# Substitutions in a nanobody against an AlpA family phage regulatory protein

The target was an AlpA family phage regulatory protein from Enterobacterales.

Target sequence: MNTTDTTDTTNAPSPLDEPLVDMKFITQFTGSTDKWFYKQIQEGKFPKPIKLGRSSRWQKSQVEAWLQARIDESCE

Starting nanobody, numbered sequentially rather than by an antibody scheme: QVQLVESGGGLVQPGGSLRLSCAASGFRFFLAVMYWVRQAPGKGPEWLSHMGAFDGSTKYTDSVKGRFTISRDNAKNTLYLQMNSLKPDDTAVYYCVARHLLNPDVLYWGQGTQVTVSS

The two are predicted to dock like this:
Amino acid sequence: MNTTDTTDTTNAPSPLDEPLVDMKFITQFTGSTDKWFYKQIQEGKFPKPIKLGRSSRWQKSQVEAWLQARIDESCE
Amino acid sequence: QVQLVESGGGLVQPGGSLRLSCAASGFRFFLAVMYWVRQAPGKGPEWLSHMGAFDGSTKYTDSVKGRFTISRDNAKNTLYLQMNSLKPDDTAVYYCVARHLLNPDVLYWGQGTQVTVSS
Repeated sequence: MNTTDTTDTTNAPSPLDEPLVDMKFITQFTGSTDKWFYKQIQEGKFPKPIKLGRSSRWQKSQVEAWLQARIDESCE
Repeated sequence: QVQLVESGGGLVQPGGSLRLSCAASGFRFFLAVMYWVRQAPGKGPEWLSHMGAFDGSTKYTDSVKGRFTISRDNAKNTLYLQMNSLKPDDTAVYYCVARHLLNPDVLYWGQGTQVTVSS
């Protein structure tokens, strides 16, 4: 059942086995509003979601890369 | 080195006002969710308010909503709490807390400033 050399990944709480996150996670994480993030998506400044029916999801790595880009831009 | 330094506390009469400041250094202030937390004698901490990192959105606990206003000045790396209509129940040590988005499992706490509301 477990793959070799990858311990502890079986305890991920996500129903999609991580690393997907939803807008609720993103807003709680950043303290910013969903309205602000949807504007960023519309302007091409935040990655487009993966559509799962009516639900929107992002890979956690996409959100992390987006955050790193904000950091890199603030250094100029 | 991350540093949060609160100031502006003191003794004030009921109905009075105070403005707390929290000077931040050692991290990129605009990438932090900022919080005000208070702890009254003999009680656990009460998370009063926070301000989001990007759009500045604010939230308040019911006990202070309408009386306290959180704000930030990113150019000065400073967080503020305007406290109006103070009550004796507001007596506590007030802490500035930061959660930086690059290290979100860690909270940075200031040393606190005492607010005493008494006639």

All structures and binding changes here were computed, and none was measured.

## Variant 1: p.Phe54Tyr/p.Arg99Gln

The binder's Phe54 in CDR2 became tyrosine, and its Arg99 in CDR3 became glutamine. Neither had assignable contacts, because the starting design could not be placed reliably on the target. Predicted binding was impaired. The variant's placement was also uncertain, leaving no structural explanation, and the starting design remained the baseline.

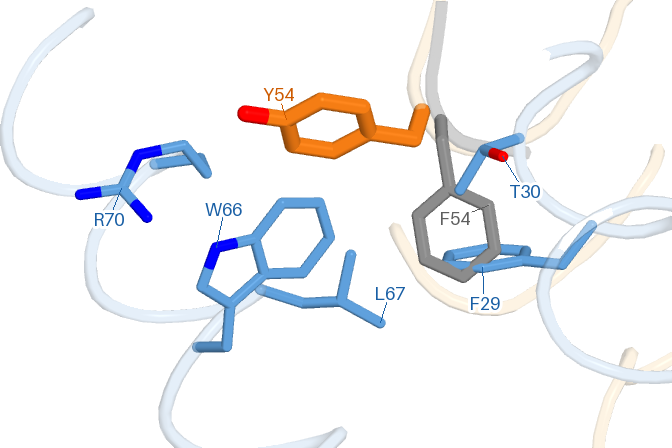
Position 54 of p.Phe54Tyr near target Phe29, Thr30, Trp66, Leu67 and Arg70, with the old binder laid onto the new pose (old side chain gray, new orange, target blue). Throughout, dashed lines are the polar contacts of just the one model drawn; the text follows the consensus of the predictions, so the two can differ.

## Variant 2: p.Phe30Gln

Glutamine replaced the binder's Phe30 in CDR1, whose partners were likewise unknown. In this variant, the modelled association with the target was stronger, and it became the baseline. Gln30 made no consistent contact with the target, so no direct interaction explained the gain.

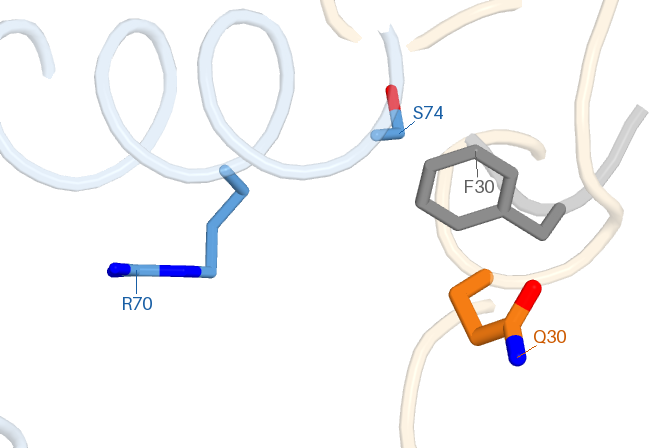
The p.Phe30Gln substitution with target Arg70 and Ser74.

## Variant 3: p.Leu102Ala

The binder's Leu102 in CDR3 lay against the target's helical Leu67, Gln68 and Ile71. With alanine there, the complex was predicted to form more readily, and the substitution was kept.

Ala102 touched only Ile71, and binder Phe54 lost contact with target Phe37 and Leu67. A smaller side chain may have let the loop settle more comfortably, although the lost contacts themselves did not account for an improvement.

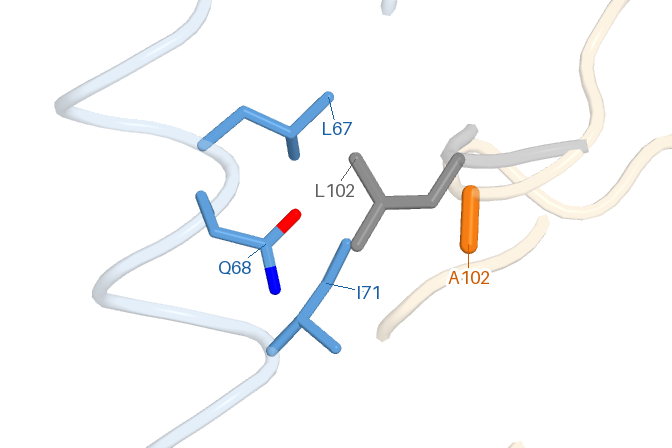
The p.Leu102Ala substitution with target Leu67, Gln68 and Ile71.

## Variant 4: p.Arg28Glu

The binder's Arg28 in CDR1 rested on target Ser74 and hydrogen-bonded to its backbone. With glutamate in its place, the predicted interface was about as good as before, and the baseline stayed.

Glu28 still touched Ser74 but lacked the hydrogen bond, while the backbone of binder Ala53 gained one to target Ser32. Tolerance of a charge reversal suggested that the positive charge mattered little here.

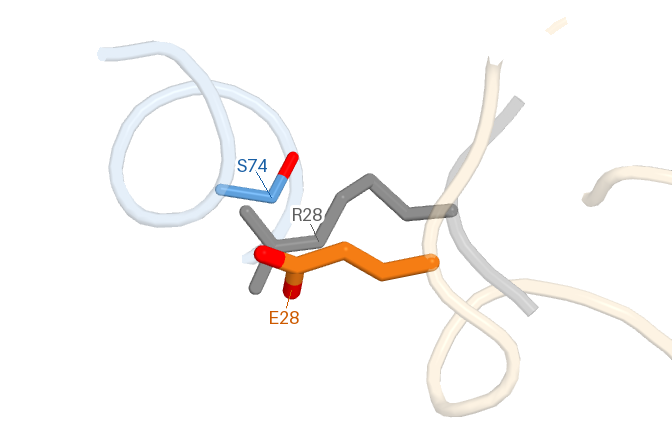
The p.Arg28Glu substitution with target Ser74.

## Variant 5: p.Leu31Phe

The binder's Leu31 in CDR1 sat against target Arg70 and Ile71. Bearing phenylalanine instead, the binder was predicted to bind more strongly, and this became the baseline.

Phe31 kept both partners and also reached Ser74. These residues lie along one side of a helix, and a broad ring probably covered that surface better, including the nonpolar stem of Arg70. The gain came even though binder Phe54 parted from target Arg70, and binder Ala102 from target Ile71.

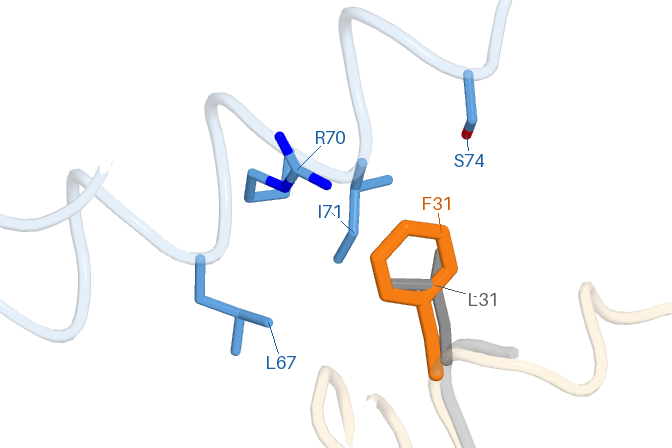
The p.Leu31Phe substitution with target Leu67, Arg70, Ile71 and Ser74.

## Variant 6: p.Arg28Gln

The binder's Arg28 now only grazed target Ser74. On its change to glutamine, predicted affinity decreased, and arginine was retained.

Gln28 formed hydrogen bonds to target Ser74 and the backbone of Ile71, so the contacts did not explain the decline. In general, a new hydrogen bond need not be a net gain, because both partners give up bonds to water.

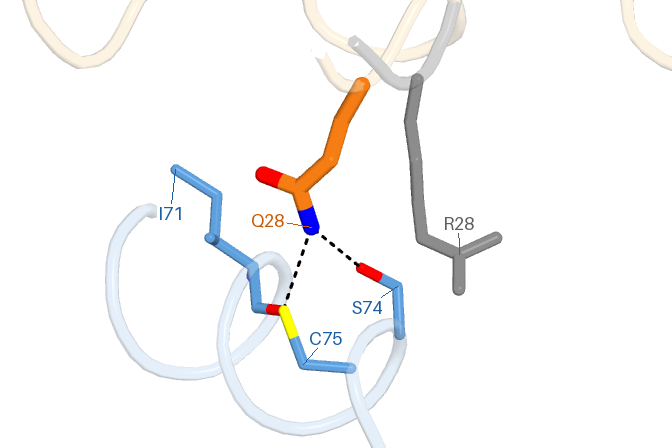
The p.Arg28Gln substitution with target Ile71, Ser74 and Cys75.

## Variant 7: p.Arg99Ala

The binder's Arg99 hydrogen-bonded to the backbone of target Phe29. With alanine substituted, predicted binding was severely impaired, and the baseline stood.

The variant could no longer be placed with confidence. Arginine can reach a backbone carbonyl and donate a hydrogen bond, whereas alanine's methyl group cannot, so the substitution probably removed an anchor for CDR3.

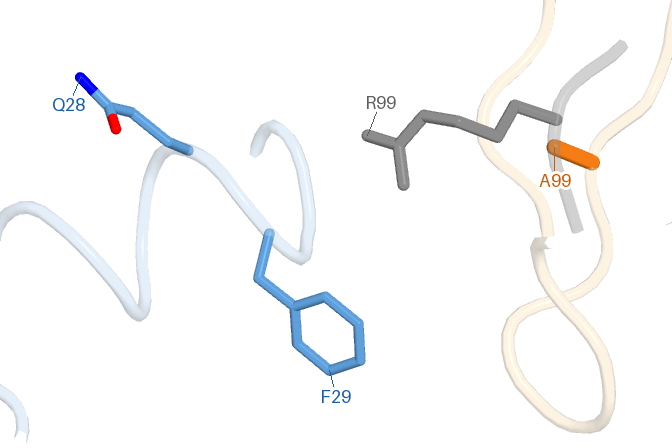
The p.Arg99Ala substitution with target Gln28 and Phe29.

## Variant 8: p.Arg28Leu/p.Phe31Met

Leucine replaced binder Arg28, which brushed target Ser74, and methionine replaced binder Phe31, which covered target Arg70, Ile71 and Ser74. The modelled association was weaker than in the baseline, and both substitutions were dropped.

Leu28 found no stable partner, and Met31 touched only Arg70 and Ile71. Binder Phe54 regained target Arg70, and binder Ala102 regained target Ile71, recalling the arrangement with Leu31. Losing the ring was a plausible cause, but the two substitutions could not be judged separately.

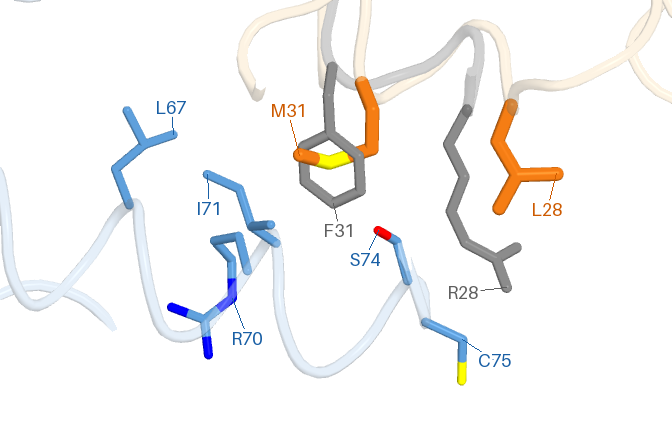
The p.Arg28Leu/p.Phe31Met substitutions with target Leu67, Arg70, Ile71, Ser74 and Cys75.

## Variant 9: p.Phe54Leu

The binder's Phe54 nestled against target Thr30, Trp36 and Trp66. With leucine there, the complex was expected to form less readily, so phenylalanine stayed.

Leu54 kept those partners and added Phe37, while binder Ser57 gained a hydrogen bond to the backbone of target Gly31. A longer list of neighbors evidently did not mean a better fit. A flat ring probably suited this aromatic patch better than a branched aliphatic chain.

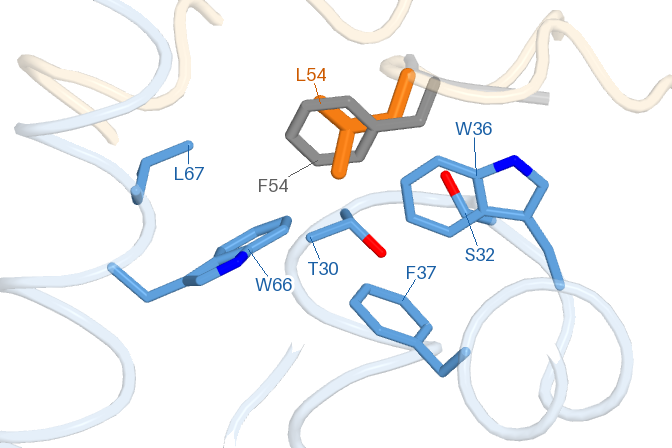
The p.Phe54Leu substitution with target Thr30, Ser32, Trp36, Phe37, Trp66 and Leu67.

## Variant 10: p.Phe31Tyr

Tyrosine added a hydroxyl to the binder's Phe31, the ring lying on target Arg70, Ile71 and Ser74. The predicted interface was much worse than the baseline's, and the variant was set aside.

Tyr31 kept all three partners and hydrogen-bonded to Ser74 and the backbone of Arg70. The contacts gave no clear reason for so large a loss, though the hydroxyl may have been costly to strip of water and accommodate against the helix.

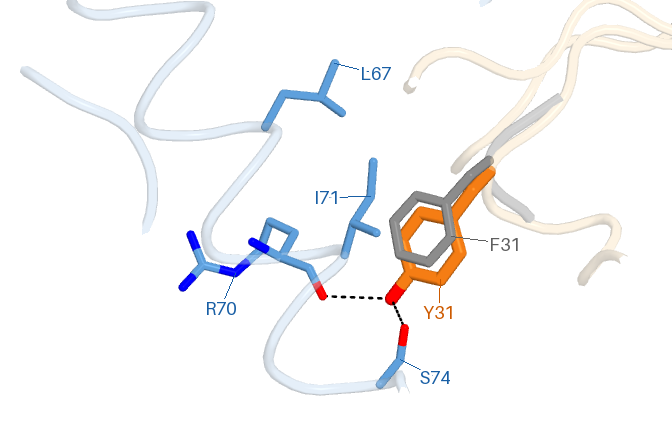
The p.Phe31Tyr substitution with target Leu67, Arg70, Ile71 and Ser74.

## Variant 11: p.Phe54Val

Valine replaced the binder's Phe54, which contacted target Thr30, Trp36 and Trp66. Bearing this substitution, the binder was predicted to bind far less strongly, and the baseline was unchanged.

Val54 touched Trp36 and Phe37 but lost Thr30 and Trp66. The backbones of binder Val54 and Asp55 hydrogen-bonded to target Ser32, and binder Ser57 bonded to the backbone of target Gly31. These additions apparently could not compensate for a side chain too short to span the patch.

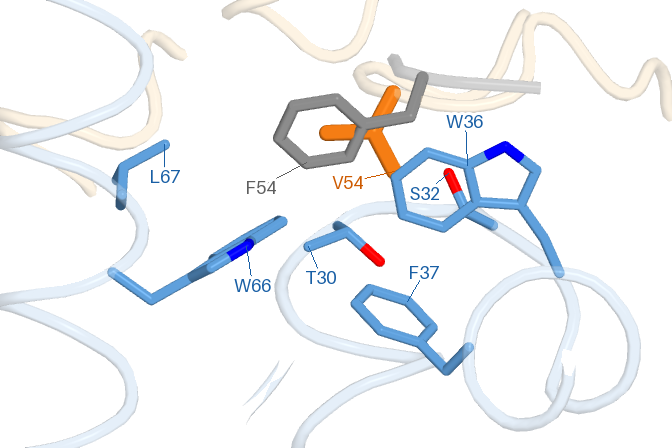
The p.Phe54Val substitution with target Thr30, Ser32, Trp36, Phe37, Trp66 and Leu67.

## Variant 12: p.Ala53Gly

The binder's Ala53 in CDR2 shared a backbone-to-backbone hydrogen bond with target Thr30. On its replacement by glycine, predicted affinity fell sharply, and alanine was kept.

No reliable binding arrangement emerged. Glycine has the backbone groups needed for the same bond, so the likelier problem was its flexibility, which could have loosened the loop that presented binder Phe54.

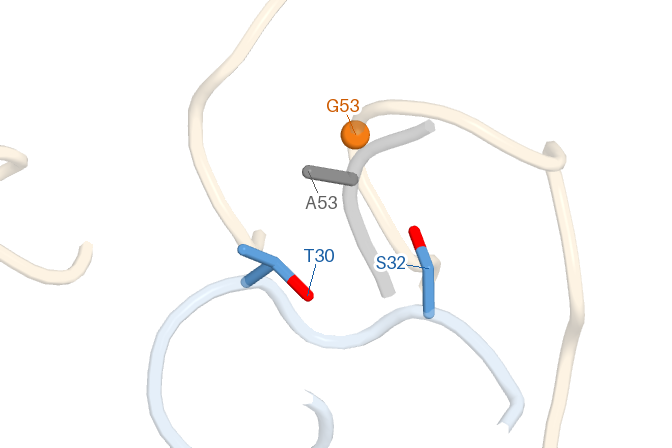
The p.Ala53Gly substitution with target Thr30 and Ser32.

## Variant 13: p.Phe54Tyr

Tyrosine, this time on its own, replaced binder Phe54 beside target Thr30, Trp36 and Trp66. Computed binding was greatly impaired, and the substitution was not adopted.

The variant's position on the target was uncertain. Since the ring was preserved, the added hydroxyl probably either crowded the site or brought a polar group into largely nonpolar surroundings.

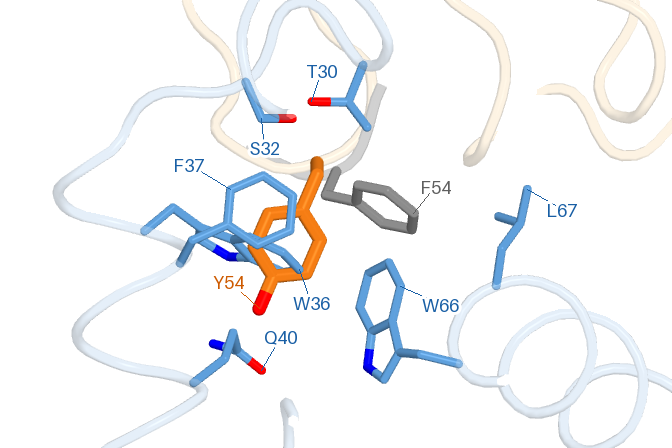
The p.Phe54Tyr variant laid onto the earlier design's pose, with target Thr30, Ser32, Trp36, Phe37, Gln40, Trp66 and Leu67.

## Variant 14: p.Arg28Gln/p.Gln30Phe

The binder's Arg28 became glutamine, and its Gln30 reverted to phenylalanine. Both old residues had only skimmed target Ser74. In this variant, the modelled association was stronger, and the pair entered the baseline.

Gln28 lightly touched target Ser74, Phe30 lightly touched target Trp36, and binder Phe54 gained target Phe37. Better seating of Phe54 may have contributed. However, Gln28 alone had been unfavorable, and removing Phe30 had helped the starting design, so these positions seemed to depend on the surrounding sequence.

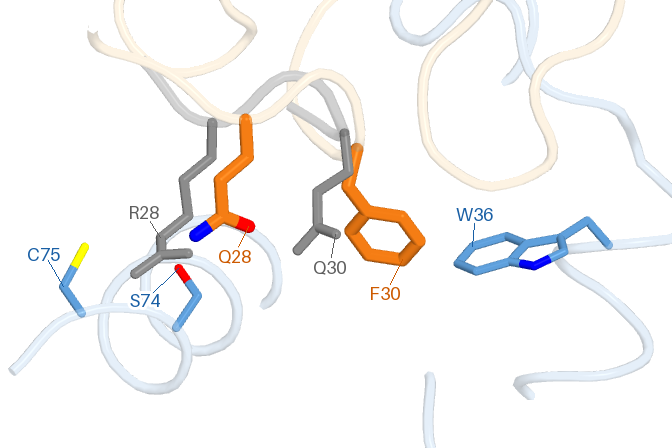
The p.Arg28Gln/p.Gln30Phe substitutions with target Trp36, Ser74 and Cys75.

## Variant 15: p.Leu101Tyr

The binder's Leu101 in CDR3 fitted against target Phe29, Thr30 and Leu67. With tyrosine there, the complex was predicted to form much less readily, and leucine was retained.

The variant had no dependable placement. Leucine's compact, nonpolar side chain suited these neighbors, and a longer, rigid ring with a polar tip probably could not occupy the same space.

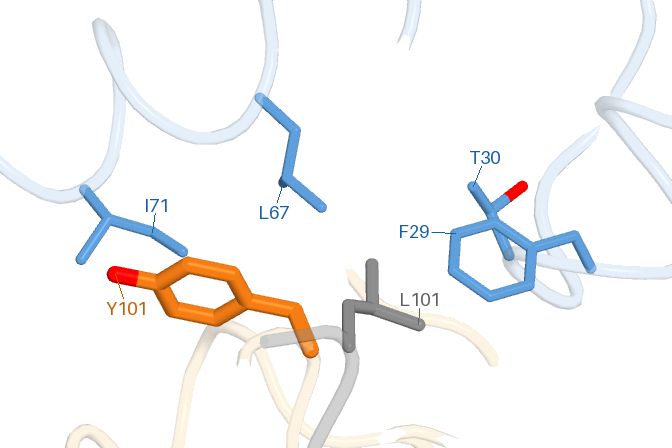
The p.Leu101Tyr variant laid onto the earlier design's pose, with target Phe29, Thr30, Leu67 and Ile71.

## Variant 16: p.Phe54Gln

The binder's Phe54 now contacted target Thr30, Ser32, Trp36, Phe37 and Trp66. With glutamine substituted, the predicted interface was far poorer, and the baseline held.

Here too the binder could not be positioned confidently. A flexible, polar amide was probably a poor replacement for a hydrophobic ring among the target's aromatic side chains.

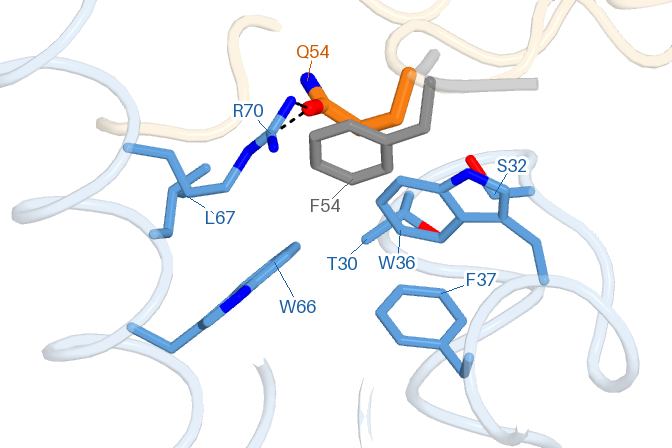
The p.Phe54Gln substitution with target Thr30, Ser32, Trp36, Phe37, Trp66, Leu67 and Arg70.

## Variant 17: p.Phe31Tyr

In the baseline carrying Gln28 and Phe30, tyrosine replaced binder Phe31, which still lay on target Arg70, Ile71 and Ser74. Bearing it, the binder was expected to bind less strongly, so phenylalanine remained.

Tyr31 kept these partners and hydrogen-bonded to the backbone of Arg70, though not to Ser74. The penalty was milder than before, but in both backgrounds the hydroxyl seemed to cost more than its bonding returned.

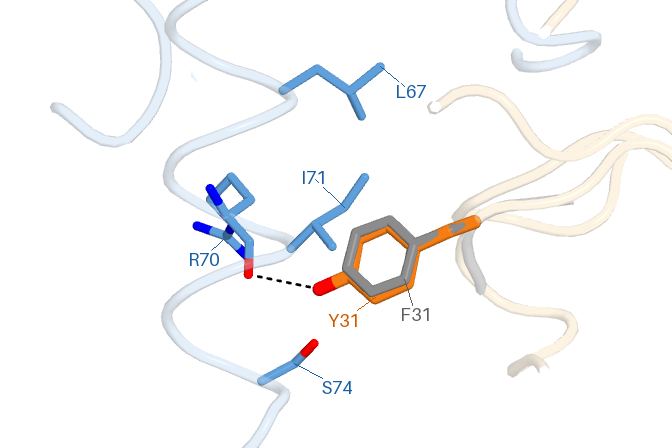
The p.Phe31Tyr substitution with target Leu67, Arg70, Ile71 and Ser74.

## Variant 18: p.Phe31Gly

Glycine removed the side chain of binder Phe31 from its site on target Arg70, Ile71 and Ser74. Predicted affinity dropped steeply, and the baseline was kept.

No trustworthy arrangement of the complex remained. The substitution probably both uncovered the helix surface and made CDR1 more flexible.

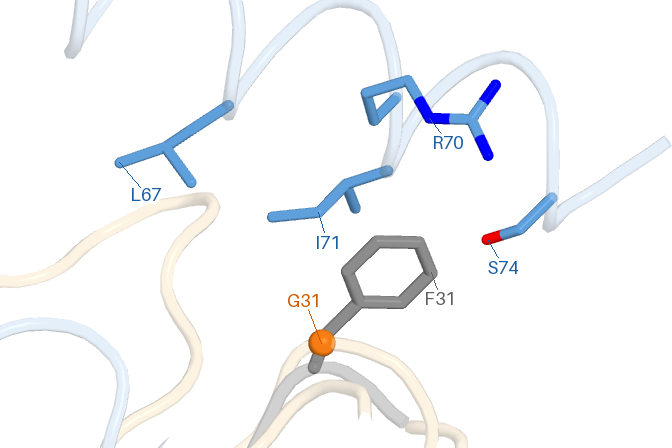
The p.Phe31Gly substitution with target Leu67, Arg70, Ile71 and Ser74.

## The final design

The best design was variant 14, which differed from the start by p.Arg28Gln/p.Leu31Phe/p.Leu102Ala, position 30 having returned to phenylalanine. Its predicted binding was far better than the starting design's, and its interface was modelled with moderate confidence.

Final sequence: QVQLVESGGGLVQPGGSLRLSCAASGFQFFFAVMYWVRQAPGKGPEWLSHMGAFDGSTKYTDSVKGRFTISRDNAKNTLYLQMNSLKPDDTAVYYCVARHLANPDVLYWGQGTQVTVSS

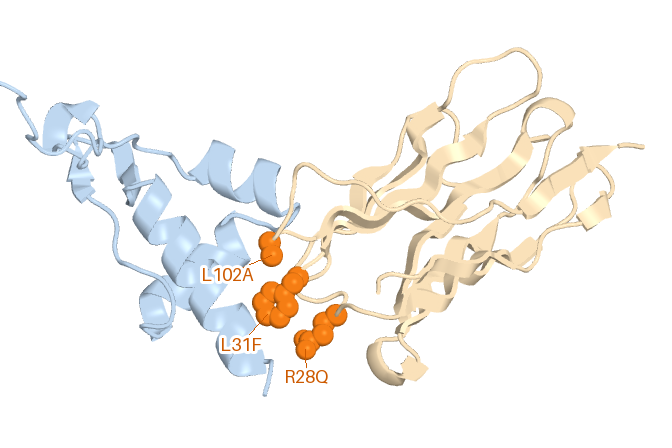
The whole final complex, with the target pale blue, the binder pale orange and side chains that differ from the start as orange spheres.

## What the predictions favored for this target

Three hydrophobic binder residues appeared to carry the interface. Position 31 favored phenylalanine across the target's helical Arg70, Ile71 and Ser74. Position 54 favored phenylalanine against target Thr30, Ser32, Trp36, Phe37 and Trp66. Position 101 favored leucine over tyrosine beside target Phe29, Thr30 and Leu67.

Hydrogen bonds to the target's backbone supported this packing, from binder Arg99 to target Phe29 and from binder Ala53 to target Thr30, and the predictions favored keeping both residues. Binder Asp55 hydrogen-bonded to target Ser32 and Thr33 and touched Trp36, binder Ser57 lay on target Ser32, and binder Pro104 on target Phe29, but these three were never varied. At the periphery, alanine was preferred to leucine at binder position 102, while the preferences at 28 and 30 depended on context.

The predictions argued against tyrosine at binder positions 31, 54 and 101, smaller or polar replacements for the phenylalanines at 31 and 54, glycine at 53 and alanine at 99. They favored well-fitted nonpolar side chains, and extra hydrogen bonds repeatedly failed to make up for changing them.